Target, a bacterial DUF1259 domain-containing protein: MCFGRSVKMGDVILGGDMGVNTWAAFAGTNENAIIDGDFAVLENELQSVLKALRKGDINIVAIHQHMTLEHPRMIFLHYWGRGNAKNLANTVKEALKLTK

Starting design, a 94-residue minibinder: QVIFSDDPAELRRLVREEARKRGVALAPALDELLPEGVPVFIQPPSPNPDETLRAYFRRLRRENPEVFERAGRERRPVLVLVSGPEPSPAHIAQ

In silico complex, binder last:
Amino acid sequence: MCFGRSVKMGDVILGGDMGVNTWAAFAGTNENAIIDGDFAVLENELQSVLKALRKGDINIVAIHQHMTLEHPRMIFLHYWGRGNAKNLANTVKEALKLTK
Amino acid sequence: QVIFSDDPAELRRLVREEARKRGVALAPALDELLPEGVPVFIQPPSPNPDETLRAYFRRLRRENPEVFERAGRERRPVLVLVSGPEPSPAHIAQ
């Protein structure tokens, strides 16, 4: 299971400090939490990650690229959700398993 | 405060200790999101009531470029836990 990513644009490597991040932020309590975050996914991971997030009632806010001419192609999903913290965390964990 | 450890048992222990000290009441199930070496930021609520979780994350990245560069290079996600008993309206996604 791989959570972090980087991409190449020519001979430049763009990584987590330059916005290539998978991340999750949690606020609230165990019973009433909010999650907000991004998945950085390969194109062939996109649909399965989306399905996993929606199965757990996490909202998809945006699907877009941050750059062009990158290798590998990297797609960013903005997501958020509200609910029980354990359920939110388990949903993200299942989605993470679908990334390489 | 950032916690970044290559030992999964140490990482979970330190995160739980710091979360307890700061009043972060998130479930132990979050331990399963902490694979080896995941940087974890445990933060107070933003002093700016209008700062969303996403804006807070961007500020943490701007302020800690070395941590985020390492996480990206080592292919690790970043986890942020914000202390406090209730989400504020500003935490709701924009």

The site centres on the target strand from Trp23 to Ala27, which pairs with the binder's second strand. On one side, binder helix 2 lies against target Phe26 and the helix bearing Ala89, Val92 and Lys93. On the other, binder helix 3 meets target Trp23, Asp36 and His78. All structures and changes in binding described here are computed, with none measured.

## Mutant 1: Leu26Phe

Binder Leu26, in helix 2, packs against the target's own Phe26. With phenylalanine there, computed binding goes up sharply, and this mutant becomes the running best. The ring keeps the original contact and reaches target Ala27, Gly28 and Asn30, probably because its broad, flat face covers more of the strand and adjoining loop.

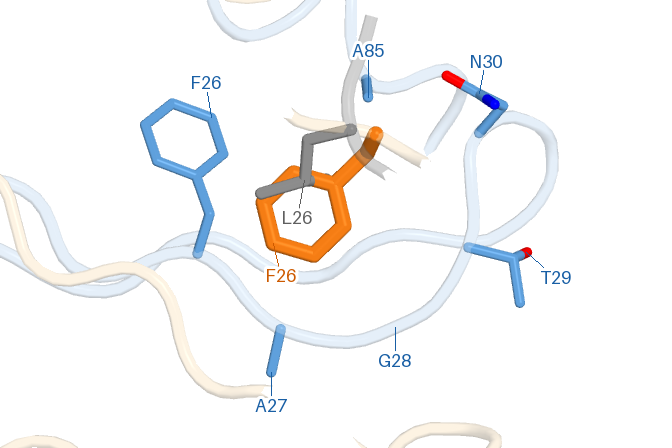
Leu26Phe beside target Phe26 through Asn30, with the old side chain gray, the new one orange and target residues blue. These views use one predicted model apiece and draw its polar contacts as dashes; the text counts only contacts that most of the models share.

## Mutant 2: Gly72Met

Binder Gly72, in helix 4, forms a backbone hydrogen bond with target Arg5. The edit is predicted to destabilize the complex severely, and no reliable binding pose emerges. So close a backbone approach may leave too little room for a long side chain.

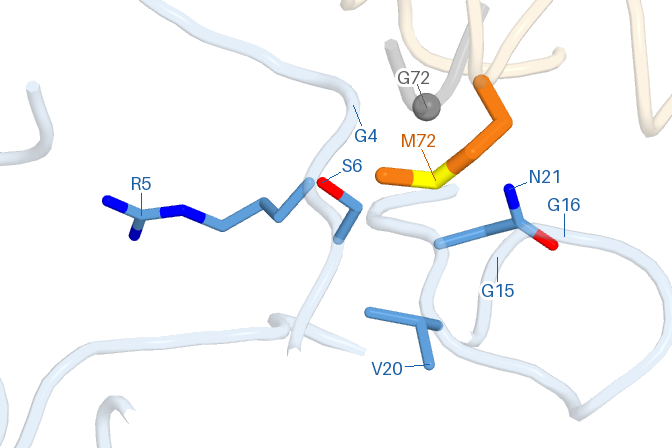
Gly72Met near target Gly4, Arg5 and Ser6.

## Mutant 3: Arg61Ser/Pro65His

In binder helix 3, Arg61 touches target Gly19 and hydrogen-bonds to Asn21, while Pro65 in helix 4 grazes target Asp17. Computed binding goes far down. Ser61 meets target Gly16 and the Asp17 backbone instead, and His65 finds no lasting partner. The binder shifts, breaking the salt bridge from its Glu32 to target Lys93. Either edit could be responsible.

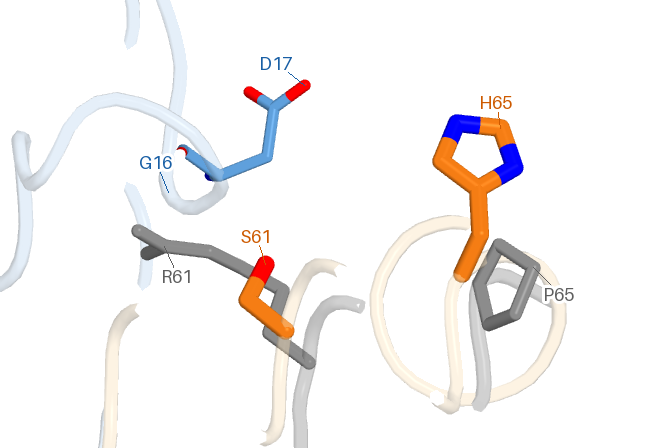
Arg61Ser/Pro65His near target Gly16 and Asp17, with the old binder laid onto the new pose.

## Mutant 4: Phe26Leu/Arg54Tyr

Binder Phe26 covers target Phe26 to Gly28 and Asn30. Binder Arg54, in helix 3, packs on target Trp23 and His78, forms salt bridges with Asp36 and Asp38, and hydrogen-bonds to His78 and the Gly37 backbone. The pair is predicted to destabilize the complex greatly. Leu26 reaches the same residues as the ring, and Tyr54 keeps only the packing. Undoing the earlier gain at 26 probably contributes, so the tyrosine's share is unclear.

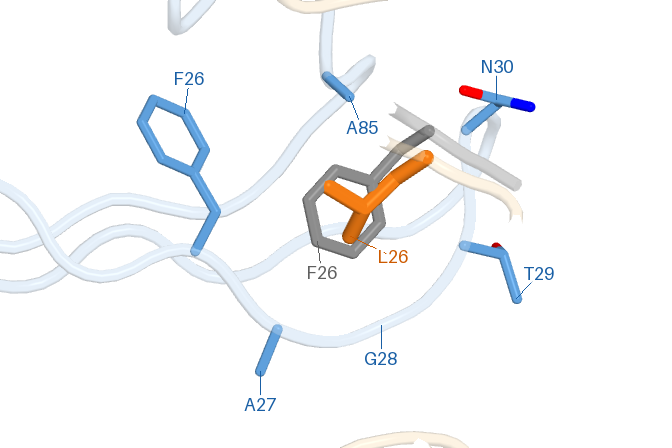
Phe26Leu against target Phe26 through Asn30.

## Mutant 5: Leu30Trp/Arg61Tyr

Binder Leu30, in helix 2, rests on target Phe26, and binder Arg61 contacts target Gly19 and Asn21. Computed binding goes down steeply. Trp30 makes no consistent contact, Tyr61 lies on target Gly16 and Asp17, and the displaced binder loses its hold on target Asn30. Tryptophan may be too large for leucine's place, though neither edit is tested alone.

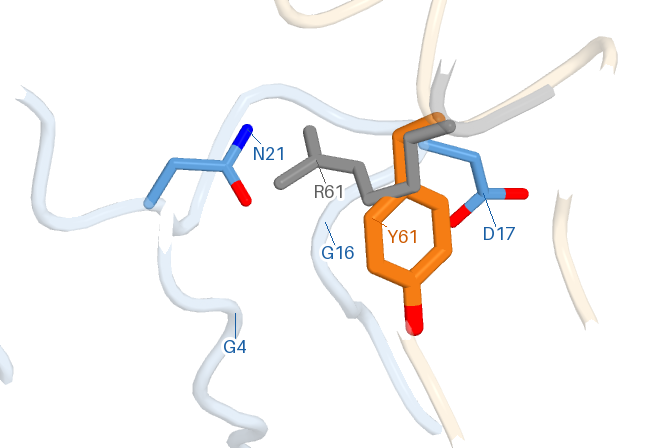
Arg61Tyr near target Gly16, Asp17 and Asn21, with the old binder laid onto the new pose.

## Mutant 6: Leu30His/Pro65His

Binder Leu30 packs on target Phe26, and binder Pro65 skims target Asp17. The result is a large drop in computed binding, with no dependable placement of the binder. A polar histidine may suit the hydrophobic patch poorly, but the proline's removal could also explain the loss.

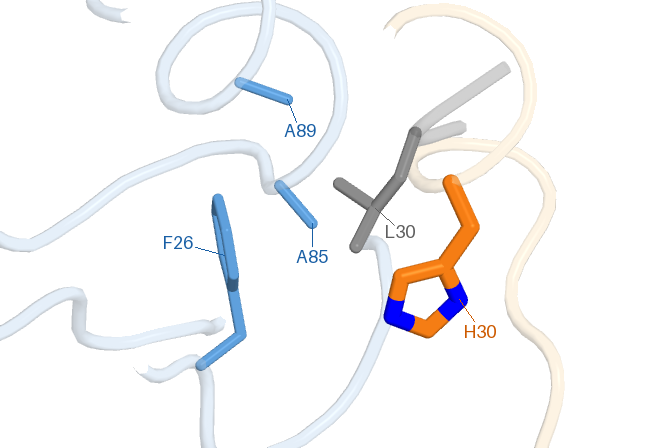
Leu30His near target Phe26, Ala85 and Ala89.

## Mutant 7: Phe57Trp

Binder Phe57, in helix 3, lies against target Trp23. Enlarging the ring is predicted to destabilize the complex markedly. Trp57 keeps that contact and adds target Asn21, so the contacts do not explain the loss. The extra bulk may fit awkwardly.

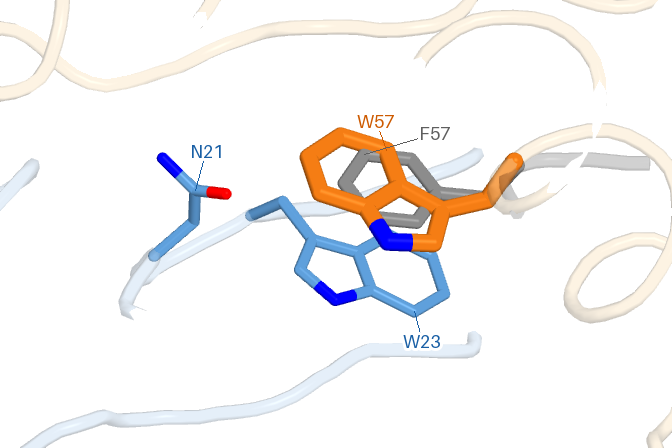
Phe57Trp beside target Asn21 and Trp23.

## Mutant 8: Pro65Tyr

Binder Pro65 has only its faint contact with target Asp17. With tyrosine as the sole edit, computed binding goes down heavily and the pose becomes uncertain. So small a contact hardly explains this, and proline's rigid backbone may instead help set the start of helix 4.

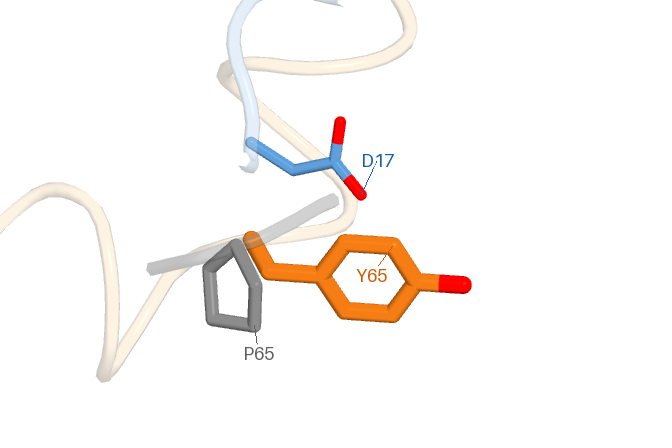
Pro65Tyr near target Asp17.

## Mutant 9: Phe26Ser

The ring of binder Phe26 spans target Phe26, Ala27, Gly28 and Asn30. Serine is predicted to destabilize the complex by a wide margin. It merely brushes target Phe26, Gly28, Asn30 and Ala85, and is probably too small and polar to cover this surface.

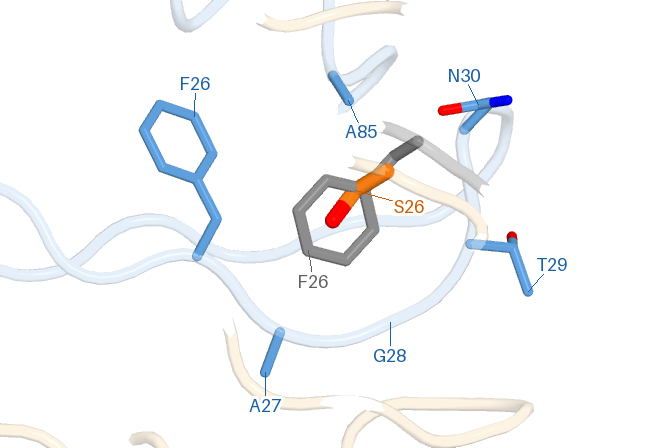
Phe26Ser facing target Phe26 through Asn30 and Ala85.

## Mutant 10: Ala25Thr/Phe26Trp/Ala29Leu/Leu33Phe

Binder Ala25, just before helix 2, makes a backbone hydrogen bond to target Asn30, and binder Phe26 covers the neighbouring strand end. Binder Ala29 touches target Ala85 and Lys86, and Leu33 touches target Phe26, Ala89, Val92 and Lys93.

Computed binding goes down a long way. Thr25 keeps the bond, and Trp26 adds target Thr29 and a hydrogen bond to the Gly28 backbone. Leu29 moves onto target Phe26 and Ala89, Phe33 trades Lys93 for Leu96, and binder Leu30 loses target Phe26. Together, the larger side chains may overfill this face.

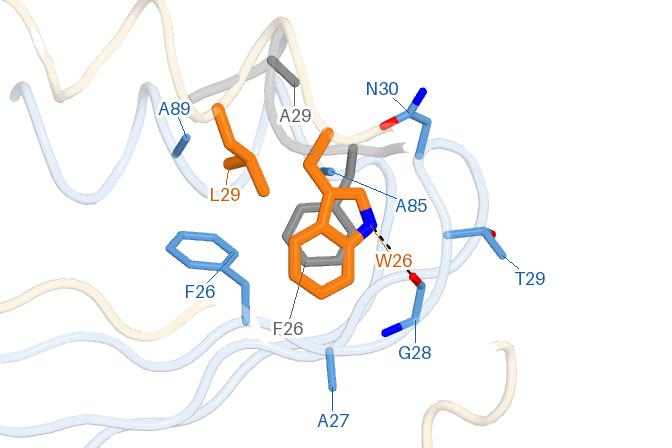
Phe26Trp and Ala29Leu near target Phe26 through Asn30, Ala85 and Ala89.

## Mutant 11: Pro65Ala

Binder Pro65, at the fringe of the interface by target Asp17, now becomes a small residue. This is predicted to destabilize the complex strongly, and the binder has no trustworthy pose. Since alanine fares poorly as well as tyrosine, the likely cause is losing proline's shape rather than adding bulk.

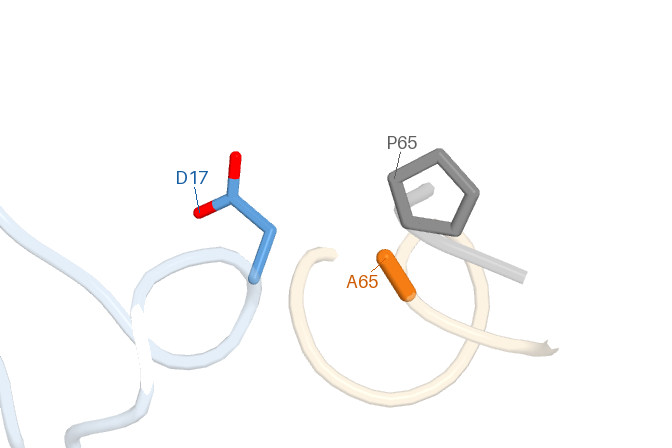
Pro65Ala near target Asp17, with the mutant laid onto the earlier design's pose.

## Mutant 12: Leu53Phe/Gly84Tyr

Binder Leu53, in helix 3, packs on target Ala25 and Asp36, while binder Gly84, in a loop, grazes target Gly28. Computed binding goes down. Phe53 adds target Ala27 and Tyr84 remains marginal, but binder Arg54 loses its bonds to target Asp36 and Gly37. The ring may disturb its neighbour, or the loop may need glycine's flexibility.

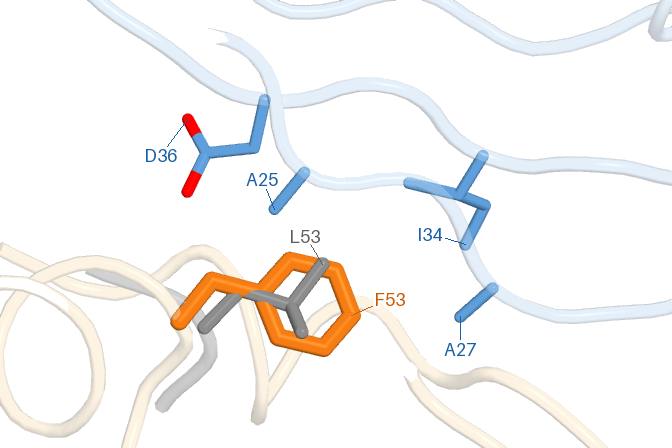
Leu53Phe among target Ala25, Ala27, Ile34 and Asp36.

## Mutant 13: Phe57Glu/Val80Ile

Binder Phe57 packs on target Trp23. Binder Val80, in the paired strand, bonds backbone to backbone with target Ala24 and Phe26 and touches Ala25. The edits are predicted to stabilize the complex, and both enter the running best. The new residues keep the same partners, and binder Phe68 gains a backbone hydrogen bond to target Asn21. Isoleucine suits a strand and may fill the space over target Ala25 better, but the two effects cannot be separated.

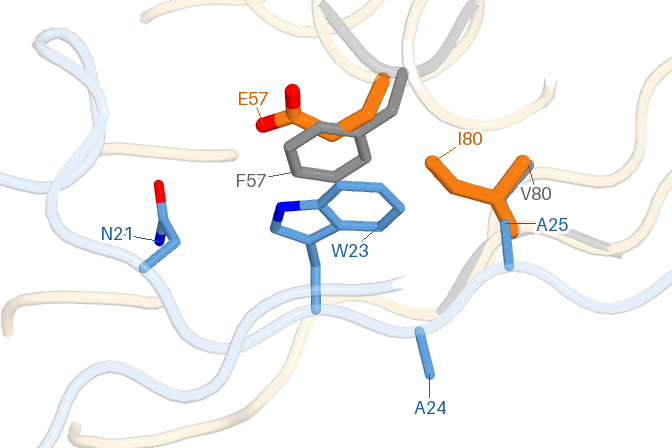
Val80Ile and Phe57Glu beside target Asn21, Trp23, Ala24 and Ala25.

## Mutant 14: Arg54Met/Arg73Tyr

Binder Arg54 holds its network with target Trp23, Asp36, Gly37, Asp38 and His78, while Arg73 in helix 4 lightly touches target Gly4 and Arg5. Computed binding goes down drastically, leaving no credible pose. Methionine may be poorly matched to this polar patch, although Tyr73 could equally be the cause.

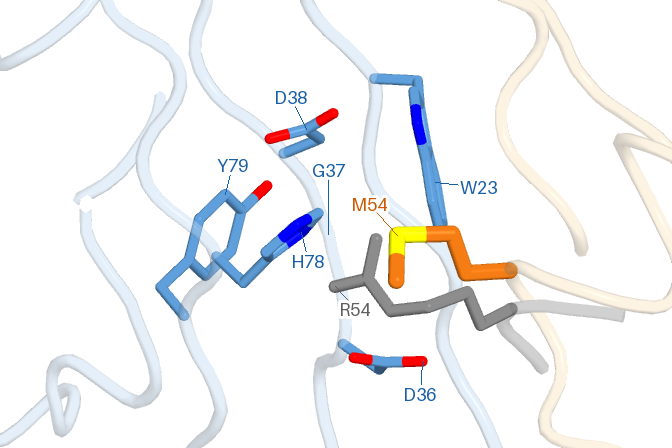
Arg54Met near target Trp23, Asp36, Asp38 and His78.

## Mutant 15: Arg75Phe

Binder Arg75, in the loop before the paired strand, touches Lys100 at the target's C-terminus. The edit is predicted to destabilize the complex considerably. Phe75 lies on target Gly4, Arg5 and Ser6 instead, and binder Arg61 loses target Asp17 and Gly19. This exposed edge may prefer a flexible, charged side chain.

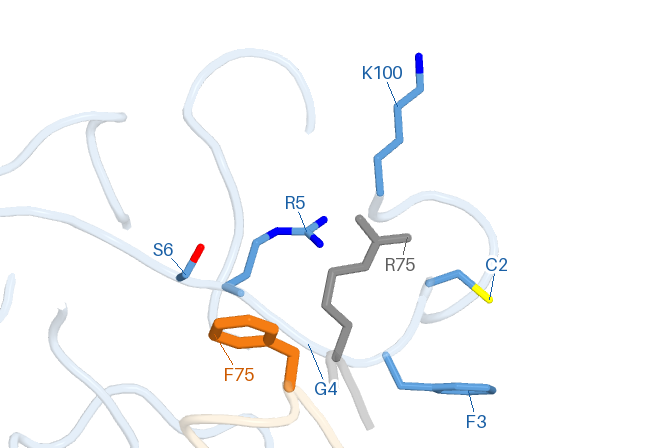
Arg75Phe with target Cys2 through Ser6 and Lys100.

## Mutant 16: Arg54Asn/Gly72Ala/Ser88Thr/His91Gln

Binder Arg54 forms salt bridges with target Asp36 and Asp38 and packs on Trp23 and His78. Binder Gly72 bonds to the target Arg5 backbone, loop residue Ser88 has no regular partner, and His91 in helix 5 grazes target Asp36.

Computed binding goes up, and all four edits join the running best. Asn54 gives up the salt bridges but keeps target Trp23 and makes a backbone hydrogen bond with Asp36. Ala72 preserves the Arg5 bond, Thr88 stays free, and Gln91 packs on target Ile34. No single edit can take the credit, but the salt bridges appear dispensable here, and alanine seems small enough for position 72.

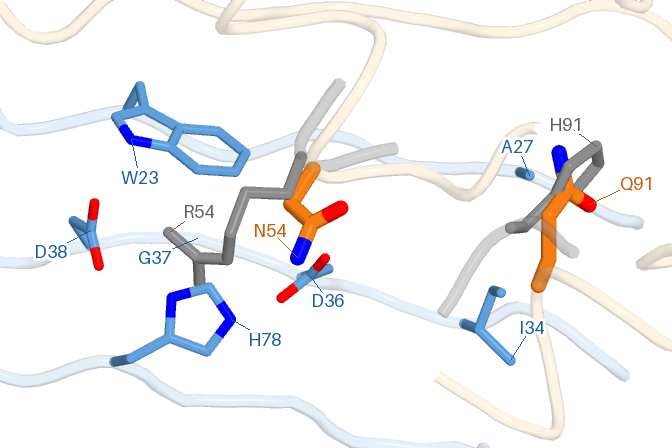
Arg54Asn and His91Gln near target Trp23, Ile34, Asp36 and His78.

## Mutant 17: Ala25Tyr/Phe26Leu

Binder Ala25 bonds through its backbone to target Asn30, and binder Phe26 now covers target Phe26 through Asn30. The pair is predicted to destabilize the complex. Tyr25 keeps the bond, but Leu26 misses target Asn30, and binder Gln91 leaves target Ile34. This fits a preference for phenylalanine at 26, though the tyrosine may contribute.

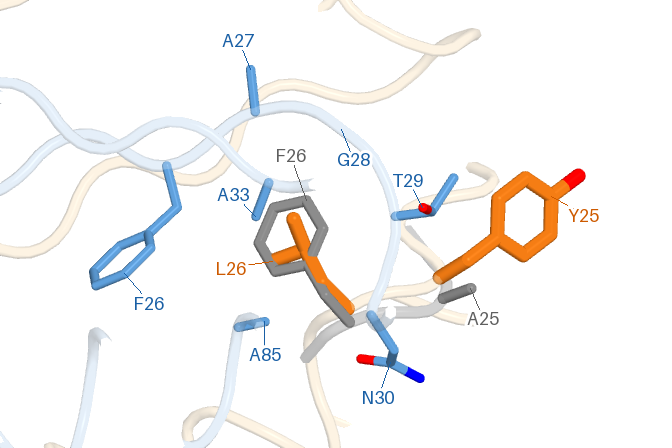
Phe26Leu and Ala25Tyr by target Phe26 through Asn30.

## Mutant 18: Phe26Leu/Asn54Arg/Glu57Tyr/Arg61Glu

Binder Phe26 covers target Phe26 through Asn30. In helix 3, Asn54 and Glu57 touch target Trp23, Asn54 bonds with Asp36, and Arg61 skims the target loop from Gly16 to Asn21. Computed binding goes down substantially. Arg54 restores its salt bridges, Tyr57 adds target Ala25, and Glu61 stays peripheral, while Leu26 loses target Thr29 and Asn30. The regained bridges apparently cannot offset the other changes.

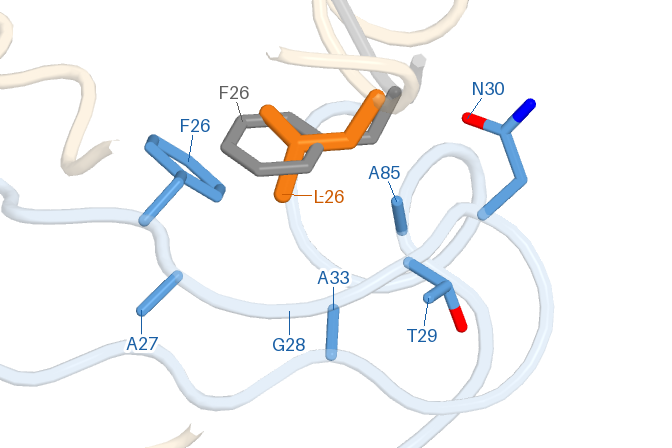
Phe26Leu near target Phe26 through Asn30, Ala33 and Ala85.

## Mutant 19: Glu86Asp

Binder Glu86, in a loop, brushes target Gly28, Thr29 and Asn32. Computed binding is essentially unchanged, and the running best stands. The shorter Asp86 keeps no steady contact, suggesting those light touches contribute little.

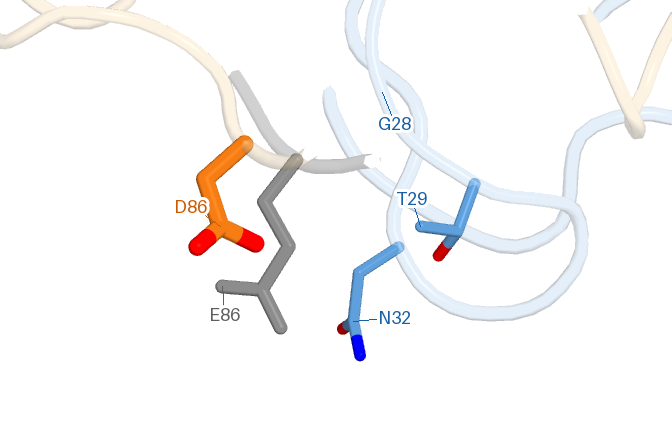
Glu86Asp near target Gly28, Thr29 and Asn32.

## What the target wants

The overall best is mutant 16: QVIFSDDPAELRRLVREEARKRGVAFAPALDELLPEGVPVFIQPPSPNPDETLNAYERRLRRENPEVFERAARERRPVLILVSGPEPTPAQIAQ

It carries Leu26Phe, Arg54Asn, Phe57Glu, Gly72Ala, Val80Ile, Ser88Thr and His91Gln. Its interface is modelled with confidence, and its predicted binding is far stronger than the starting design's.

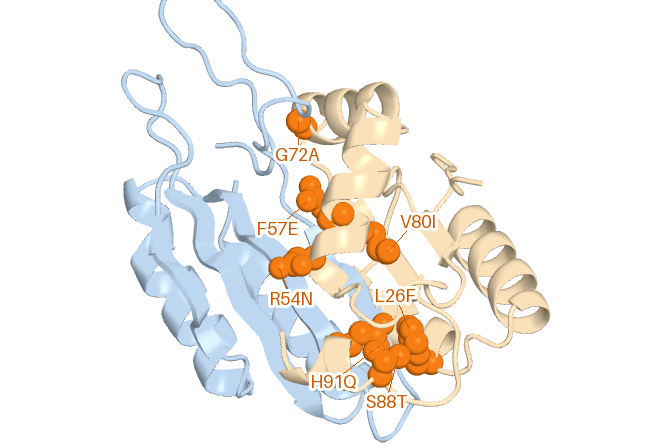
The final complex, with the target pale blue, the binder pale orange and side chains that differ from the start as orange spheres.

The predictions favor a binder whose Val78, Ile80 and Val82 pair through their backbones with target Thr22, Ala24 and Phe26, flanked by a well-fitted hydrophobic helix. The clearest preference is phenylalanine at binder position 26, covering target Phe26 through Asn30. Beside it, the favored design keeps a small Ala29, leucines at 30 and 33, and Glu32 paired with target Lys93.

Across the strand, binder Leu53 packs on target Ala25, Ala27, Ile34 and Asp36. Polar Asn54 and Glu57 suit target Trp23, and Gln91 meets target Ile34, though each arrives with other edits. At the edge, the predictions favor proline at binder position 65, glycine or alanine at 72, and arginine over phenylalanine at 75.

They argue against shrinking binder Phe26, replacing Pro65, placing tryptophan at 57 or methionine at 72, and enlarging several helix 2 residues at once. Extra contacts and salt bridges alone do not ensure stronger predicted binding.